The target is a phycobilisome protein from Cyanophyceae.

Target sequence: MYAINNQLSQQCIEADGRYLDAVEIRTFEKFAESYQTRLQVYQEVQQNSDALVLGALKKLSRRHPELIRKSGKRCHYDLSSTLRYAALSMLRDDVRFFDETVIIWLDTVLVAHRKYSKCTEAYTFLAEEIAHQLSHDAAHLLQPYMDSVIQLLDSHVK

Starting binder sequence: SEERKKILQEELNEAGKEFLAALYKLIDLLRKPDGEKNQKEIVEAIDELIDSENRVLEVIDKMF

Backbone model:
């Protein structure tokens, strides 16, 4: 079953066998009330994703030109993939999905390559591009997902 | 192609409208008094919700 998010999917399963209470029903209502805004933000990210990633890479190349010369395609792929899944997870309103798919993958790759400080800068620049180029709603709704990435990266810098 | 991006954005809007309609239909059924609830209608509304969510995800997959 493709889930809207994990909480609502579980409640759909339980609704087959019992009456849901008012709190459980309110969870569906809250998801519905914010859905149109989340869909508009998803579309805004999709329309601007190439420009956002290239803007972040331009800033990164000024600080670490050899990194971009040597690994620019990998950096582009990683930033683009992370942004894509952040936008999808935001649309689903599901930080846990993001943590279980993207954060775990990113942590594994970064441990293997030991490039946390440069990667922290890259994702910080991407968050800056989001805040400066996109709407306030987009910056607000994407913030938890970008924070999760940056917090992961910062946990390894010590 | 800008033309294809615009078409896919319109498809996503339509799929999103269908999903939101299915979601509100389910909410309305869930909010009925317990003596008026029809479990078959609730199960059918959940199935429609899942189908419409899959339609949204199918459009999203085309965009990448």
């Amino acid at each position: 079953m493709y889930a809207i998010n994990n909480q609502l999917s579980q409640q759909c399963i339980e609704a087959d066998g019992r009456y849901l209470d008012a709190v459980e029903i309110r969870t569906f209502e809250k998801f519905a009330e914010s859905y149109q805004t989340r869909l508009q933000v998803y579309q805004e990210v999709q329309q601007n994703s190439d420009a956002l990633v290239l803007g972040a890479l331009k800033k990164l190349s000024r600080r670490h030109p050899e990194l971009i010369r040597k690994s620019g395609k990998r950096c582009h792929y990683d930033l683009s993939s992370t942004l894509r899944y952040a936008a999808l997870s935001m649309l689903r309103d599901d930080v846990r999905f993001f943590d279980e798919t993207v954060i775990i993958w990113l942590d594994t790759v970064l441990v293997a390559h030991r490039k946390y400080s440069k990667c922290t800068e890259a994702y910080t620049f991407l968050a800056e591009e989001i805040a400066h180029q996109l709407s306030h709603d987009a910056a607000h709704l994407l913030q938890p997902y970008m924070d999760s990435v940056i917090q992961l990266l910062d946990s390894h810098v010590k | 192609s800008e033309e294809r991006k615009k078409i896919l954005q319109e498809e996503l809007n339509e799929a999103g409208k269908e999903f939101l309609a299915a979601l509100y239909k389910l909410i309305d059924l869930l909010r009925k008094p317990d003596g008026e609830k029809n479990q078959k209608e609730i199960v059918e509304a959940i199935d429609e919700l899942i189908d419409s969510e899959n339609r949204v995800l199918e459009v999203i997959d085309k965009m990448f």

Every structure and binding outcome here is a prediction from a modelled interface, not a measurement.

## Mutant 1: D34K

The binder's Asp34, in the loop between its helices, rests against target Tyr19. With lysine, the modelled interaction is about as strong. Lys34 keeps that contact, so charge seems unimportant here. The starting design remains the current lead.

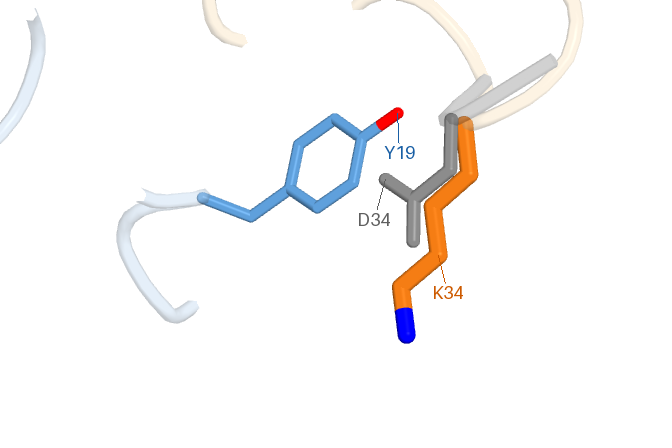
D34K beside target Tyr19, with the old side chain gray, the new one orange and target residues blue. Throughout, dashed lines are the polar contacts of just the one model drawn; the text follows the consensus of the predictions, so the two can differ.

## Mutant 2: N13T and I60T

Binder Asn13, in helix 1, hydrogen-bonds to target Gln43, while Ile60, in helix 2, lies against target Tyr42. The modelled interaction gets stronger, and this mutant becomes the current lead.

Thr13 keeps the hydrogen bond, and Thr60 touches target Leu88 as well as Tyr42. Binder Phe64 gains target Tyr42, Val45 and Ser49, though contacts with target Tyr2 disappear. The smaller Thr60 may let the binder's end settle closer, but neither edit can be credited alone.

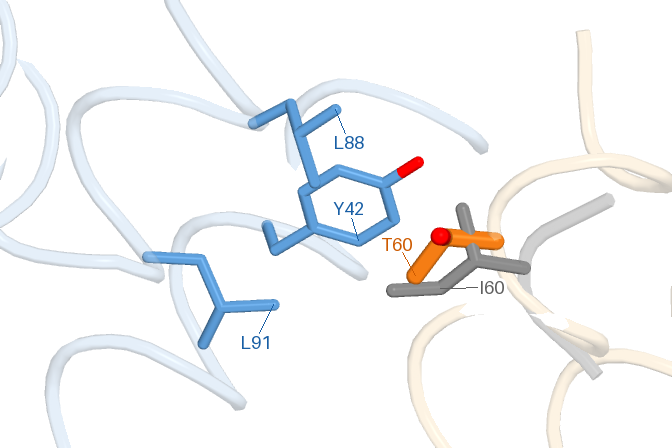
I60T with target Tyr42, Leu88 and Leu91.

## Mutant 3: K32Q

Lys32, in the binder's loop, has no lasting contact with the target. Predicted binding is essentially unchanged. Gln32 also stays clear, which probably explains why, and the edit is dropped.

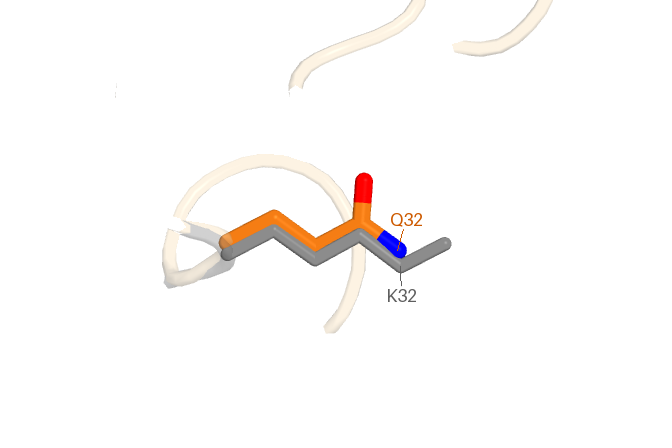
K32Q, with no target residue near enough to draw.

## Mutant 4: K5Q

Early in helix 1, binder Lys5 only grazes target Gln46 and Asp50. The modelled interaction holds level. Gln5 hydrogen-bonds to Gln46, but a bond at the rim may gain little over bonding to water. The current lead stays.

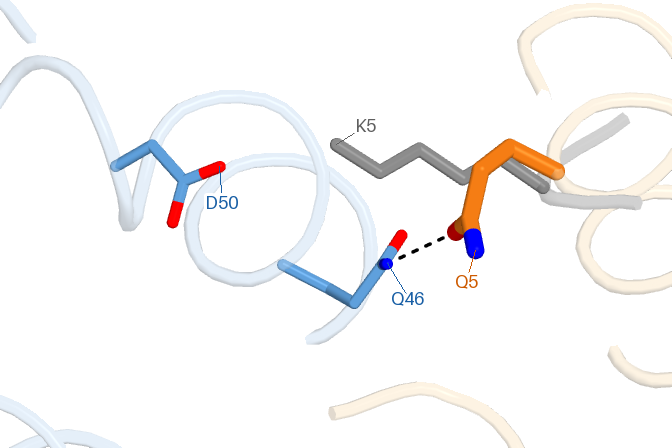
K5Q near target Gln46 and Asp50.

## Mutant 5: R31N and E53S

Binder Arg31, in helix 1, touches target Ile25 and forms a salt bridge with Glu29. Binder Glu53, in helix 2, meets target Ala3 and Ile4. The mutant is expected to bind about as well, and neither edit is kept.

Asn31 hydrogen-bonds to Glu29, while Ser53 retains only Ala3, which binder Leu57 now touches too. The salt bridge seems replaceable, although the edits could be offsetting each other.

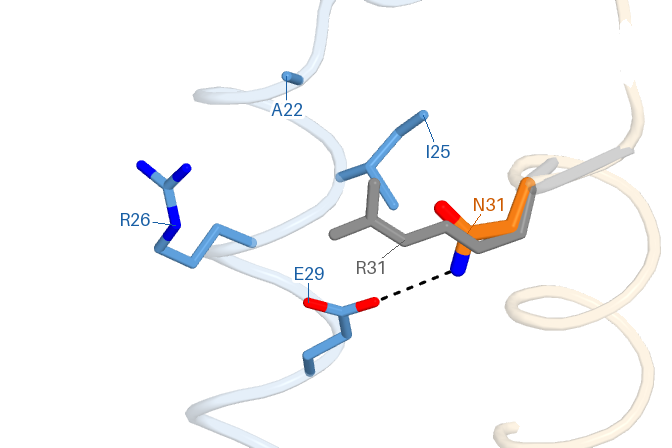
R31N with target Ala22, Ile25, Arg26 and Glu29.

## Mutant 6: E53L and D61N

Binder Glu53 sits against target Ala3 and Ile4, and Asp61, late in helix 2, brushes target Arg84. This pair is expected to give a much weaker binder and is discarded.

Leu53 keeps both neighbours, while Asn61 has no persistent partner, so the contacts hardly explain the drop. Leucine may cover backbone groups that need a polar partner, or losing negative charge near Arg84 may be costly.

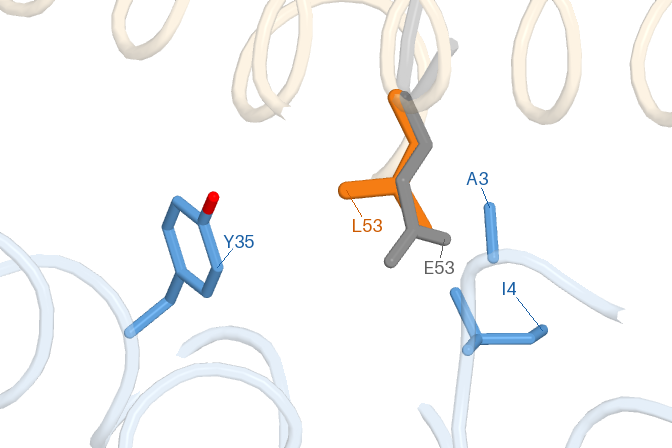
E53L with target Ala3, Ile4 and Tyr35.

## Mutant 7: L12S

In helix 1, binder Leu12 nestles against target Leu39, Tyr42 and Gln43. The modelled interaction gets weaker, so leucine stays.

Ser12 hydrogen-bonds to Gln43 but loses the packing, and binder Gln9 loses a hydrogen bond to Gln43. New contacts from binder Thr60 and Met63 apparently cannot compensate for uncovering this hydrophobic patch.

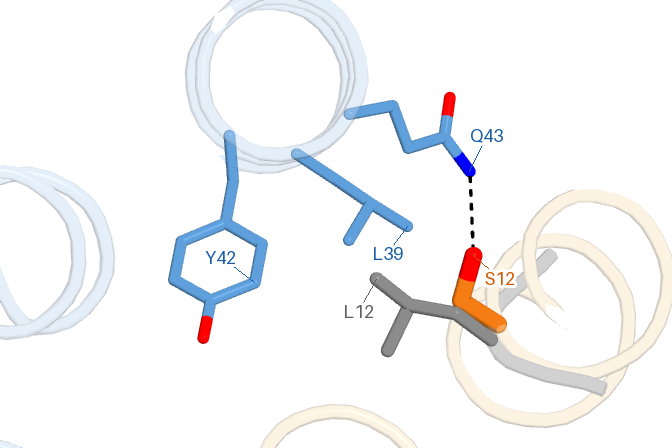
L12S with target Leu39, Tyr42 and Gln43.

## Mutant 8: L30H

Binder Leu30, near the end of helix 1, contacts target Leu20, Ile25 and Phe28. Predicted strength stays about the same, and the edit is set aside.

His30 trades Phe28 for target Tyr19 and hydrogen-bonds to the Leu20 backbone. Binder Asn38 and Ile42 take over from Asp34 at Tyr19. Gains and losses probably balance.

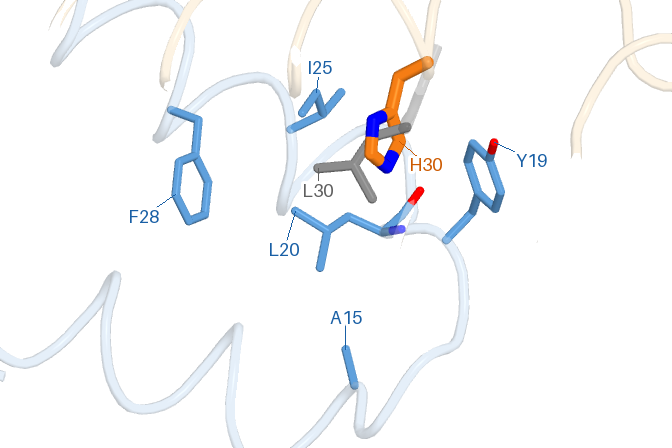
L30H among target Ala15, Tyr19, Leu20, Ile25 and Phe28.

## Mutant 9: Y24I

The binder's Tyr24, in helix 1, leans on target Ala32. There is no clear change in the modelled interaction. Ile24 falls out of contact and binder Leu20 loses target Tyr35, suggesting that both contacts contribute little. The current lead stands.

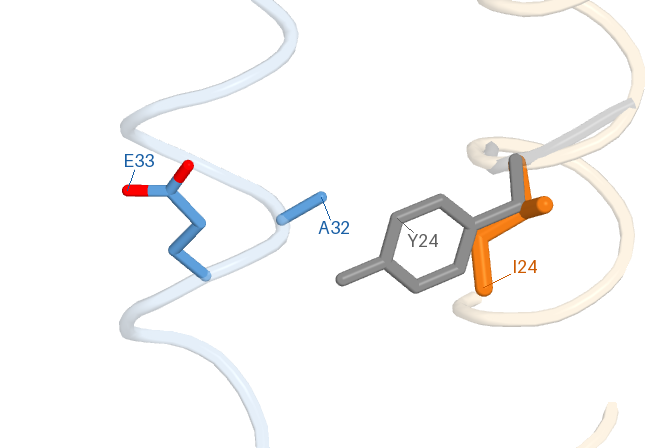
Y24I near target Ala32 and Glu33.

## Mutant 10: F64Q

Phe64, the binder's last residue, touches target Tyr42, Val45, Gln46, Ser49 and Arg84. Expected binding is comparable, and the edit is not adopted.

Gln64 keeps only Arg84, now with a hydrogen bond, and binder Gln9 loses its bond to Gln46. The contacts do not readily explain this tolerance, though a mobile chain end may contribute less than it appears to.

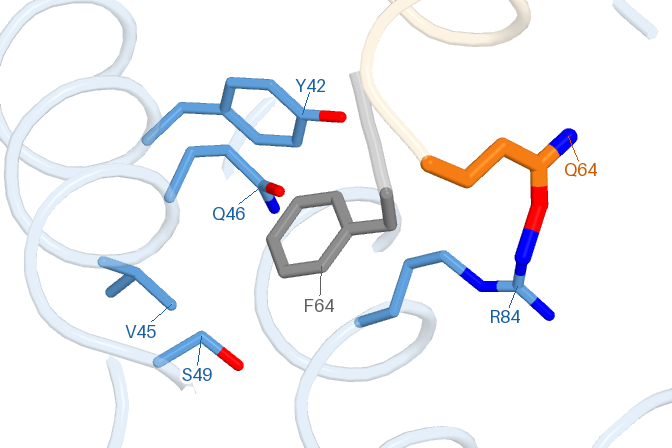
F64Q with target Tyr42, Val45, Gln46, Ser49 and Arg84.

## Mutant 11: T60Y

Binder Thr60 fits against target Tyr42 and Leu88. Tyrosine makes the modelled interaction much weaker, so threonine is retained.

Tyr60 keeps those neighbours and reaches target Arg84, hydrogen-bonding to its backbone, but binder Phe64 loses Val45 and Ser49. Since losing those was tolerated in F64Q, the likelier cause is a ring too bulky for this site.

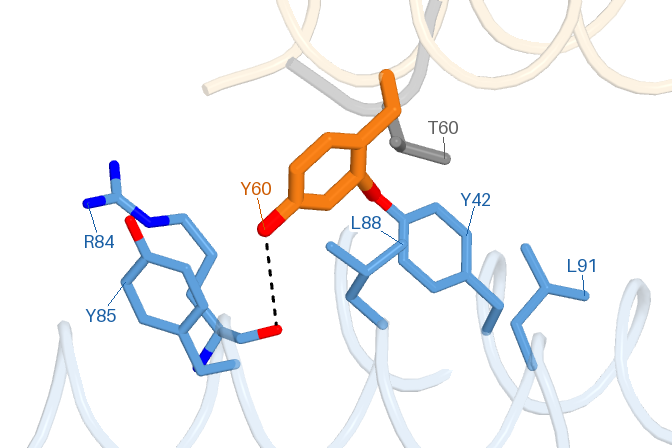
T60Y with target Tyr42, Arg84, Tyr85, Leu88 and Leu91.

## Mutant 12: N54F

In helix 2, binder Asn54 only skims target Ala3. The modelled interaction neither gains nor loses appreciably. Phe54 merely brushes target Met1, apparently finding no pocket to fill, and is not kept.

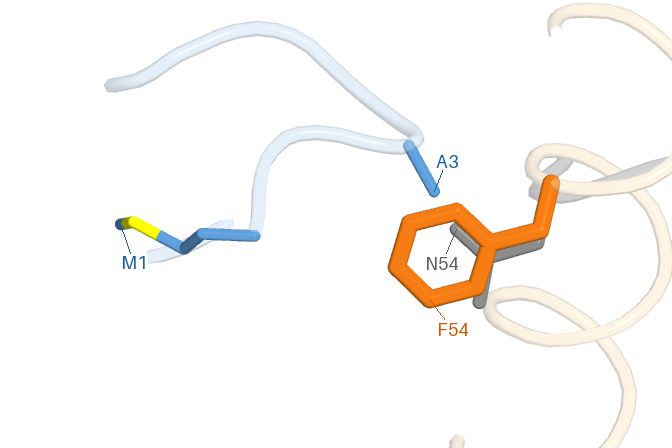
N54F near target Met1 and Ala3.

## Mutant 13: L12R and L30M

Binder Leu12 covers target Leu39, Tyr42 and Gln43, while Leu30 meets target Leu20, Ile25 and Phe28. A far weaker binder is predicted, and both edits are dropped.

No reliable bound arrangement emerges, so new contacts cannot be read. Placing a charge in the hydrophobic site at position 12 is the likelier problem, given the L12S and L30H results, but neither edit is isolated.

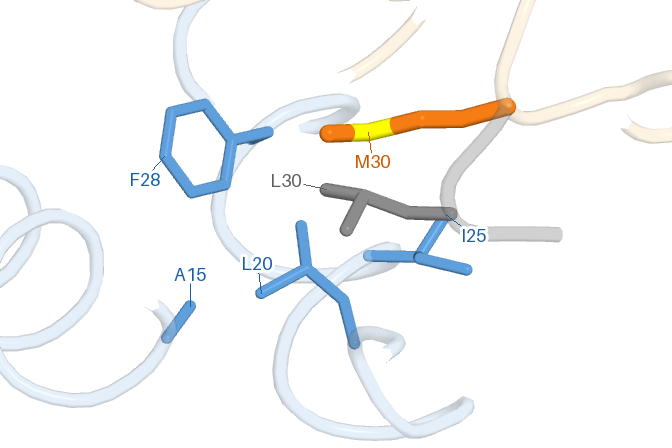
L30M with target Ala15, Leu20, Ile25 and Phe28.

## Mutant 14: E53D

The current lead's Glu53 lies against target Ala3 and Ile4. With aspartate, the mutant is expected to be a stronger binder and becomes the current lead.

Asp53 still touches Ile4, hydrogen-bonds to its backbone and forms a salt bridge with target Arg92. The shorter side chain probably positions its carboxylate for both partners, outweighing a lost hydrogen bond between binder Asp34 and target Tyr19.

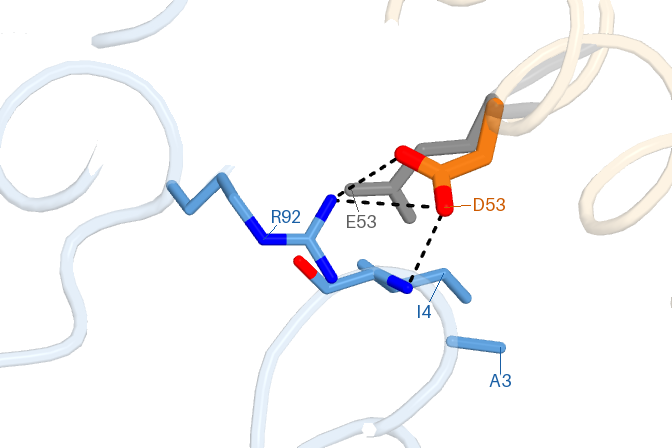
E53D with target Ala3, Ile4 and Arg92.

## Mutant 15: Q9E and L30A

Binder Gln9, in helix 1, hydrogen-bonds to target Gln43 and Gln46 and lies against Gln43 and Gln47. Binder Leu30 contacts target Leu20, Ile25 and Phe28. Together the edits weaken the modelled interaction and are not carried forward.

Glu9 keeps its backbone bond to Gln43 and bonds to Gln47, but loses its other contacts, plausibly because its side chain cannot donate hydrogen bonds. Ala30 reaches only Ile25. Either loss could be responsible.

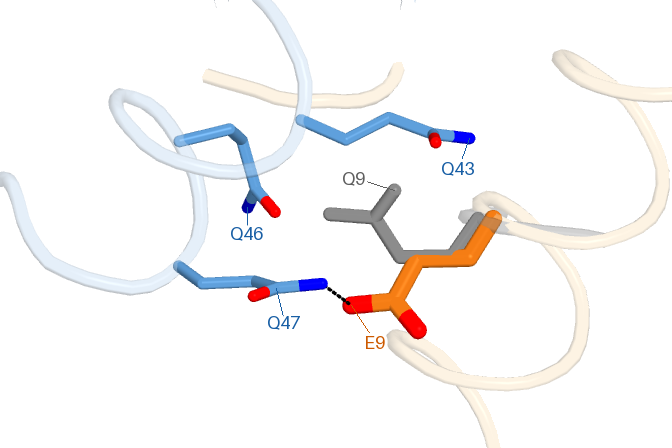
Q9E with target Gln43, Gln46 and Gln47.

## Mutant 16: I46F and V56L

In helix 2, binder Ile46 touches target Cys12, while Val56 grazes target Tyr35 and Leu91. Predicted binding gets weaker, leaving the current lead in place.

Phe46 adds target Phe28, and Leu56 only brushes Tyr35. Binder Leu30 loses Phe28, and binder Gln39 loses its bond to the target's Ala15 backbone. The ring may crowd its neighbours, though V56L could also contribute.

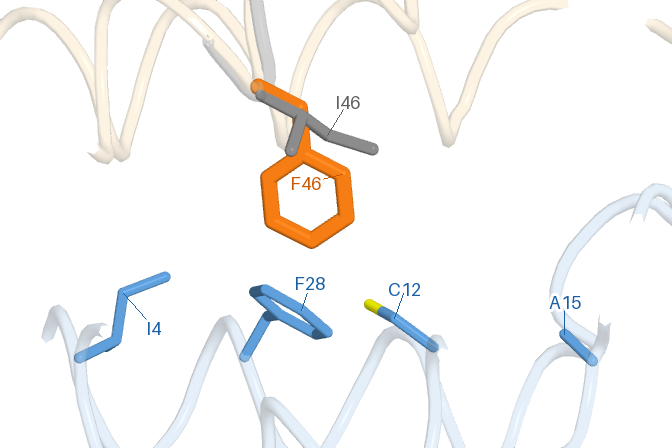
I46F with target Ile4, Cys12, Ala15 and Phe28.

## What the target wants

The best design is mutant 14, carrying N13T, E53D and I60T, and it is expected to be a much stronger binder than the start.

Final sequence: SEERKKILQEELTEAGKEFLAALYKLIDLLRKPDGEKNQKEIVEAIDELIDSDNRVLEVTDKMF

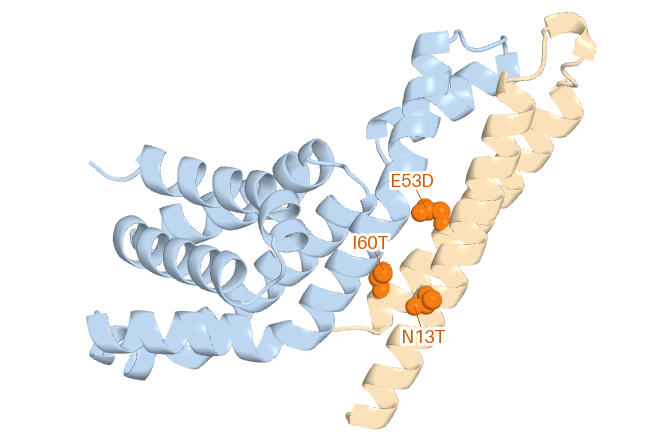
The final complex, with the target pale blue, the binder pale orange and changed side chains as orange spheres.

The predictions favor a hydrophobic face on helix 1, with binder Leu12 against target Leu39 and Tyr42. Binder Phe19, Leu23, Leu26 and Ile27, all untested, extend that face across target Phe28, Phe31 and Tyr35. Position 30 accepts leucine or histidine.

Among the polar contacts, the predictions favor a short acid at binder position 53, reaching the target's Ile4 backbone and Arg92. Binder Gln9 and Thr13 supply hydrogen bonds to target Gln43, and Gln39 bonds to the target backbone at Ala15 and Asp16. Position 60 appears to suit a small side chain against target Tyr42 and Leu88. The substitutions tried at binder positions 5, 24, 32, 34, 54 and 64 make little predicted difference.

The clearest things to avoid are a small polar residue at 12 and a bulky ring at 60. Paired edits also cast doubt on arginine at 12, leucine at 53, asparagine at 61, glutamate at 9, alanine at 30 and extra bulk at 46 or 56.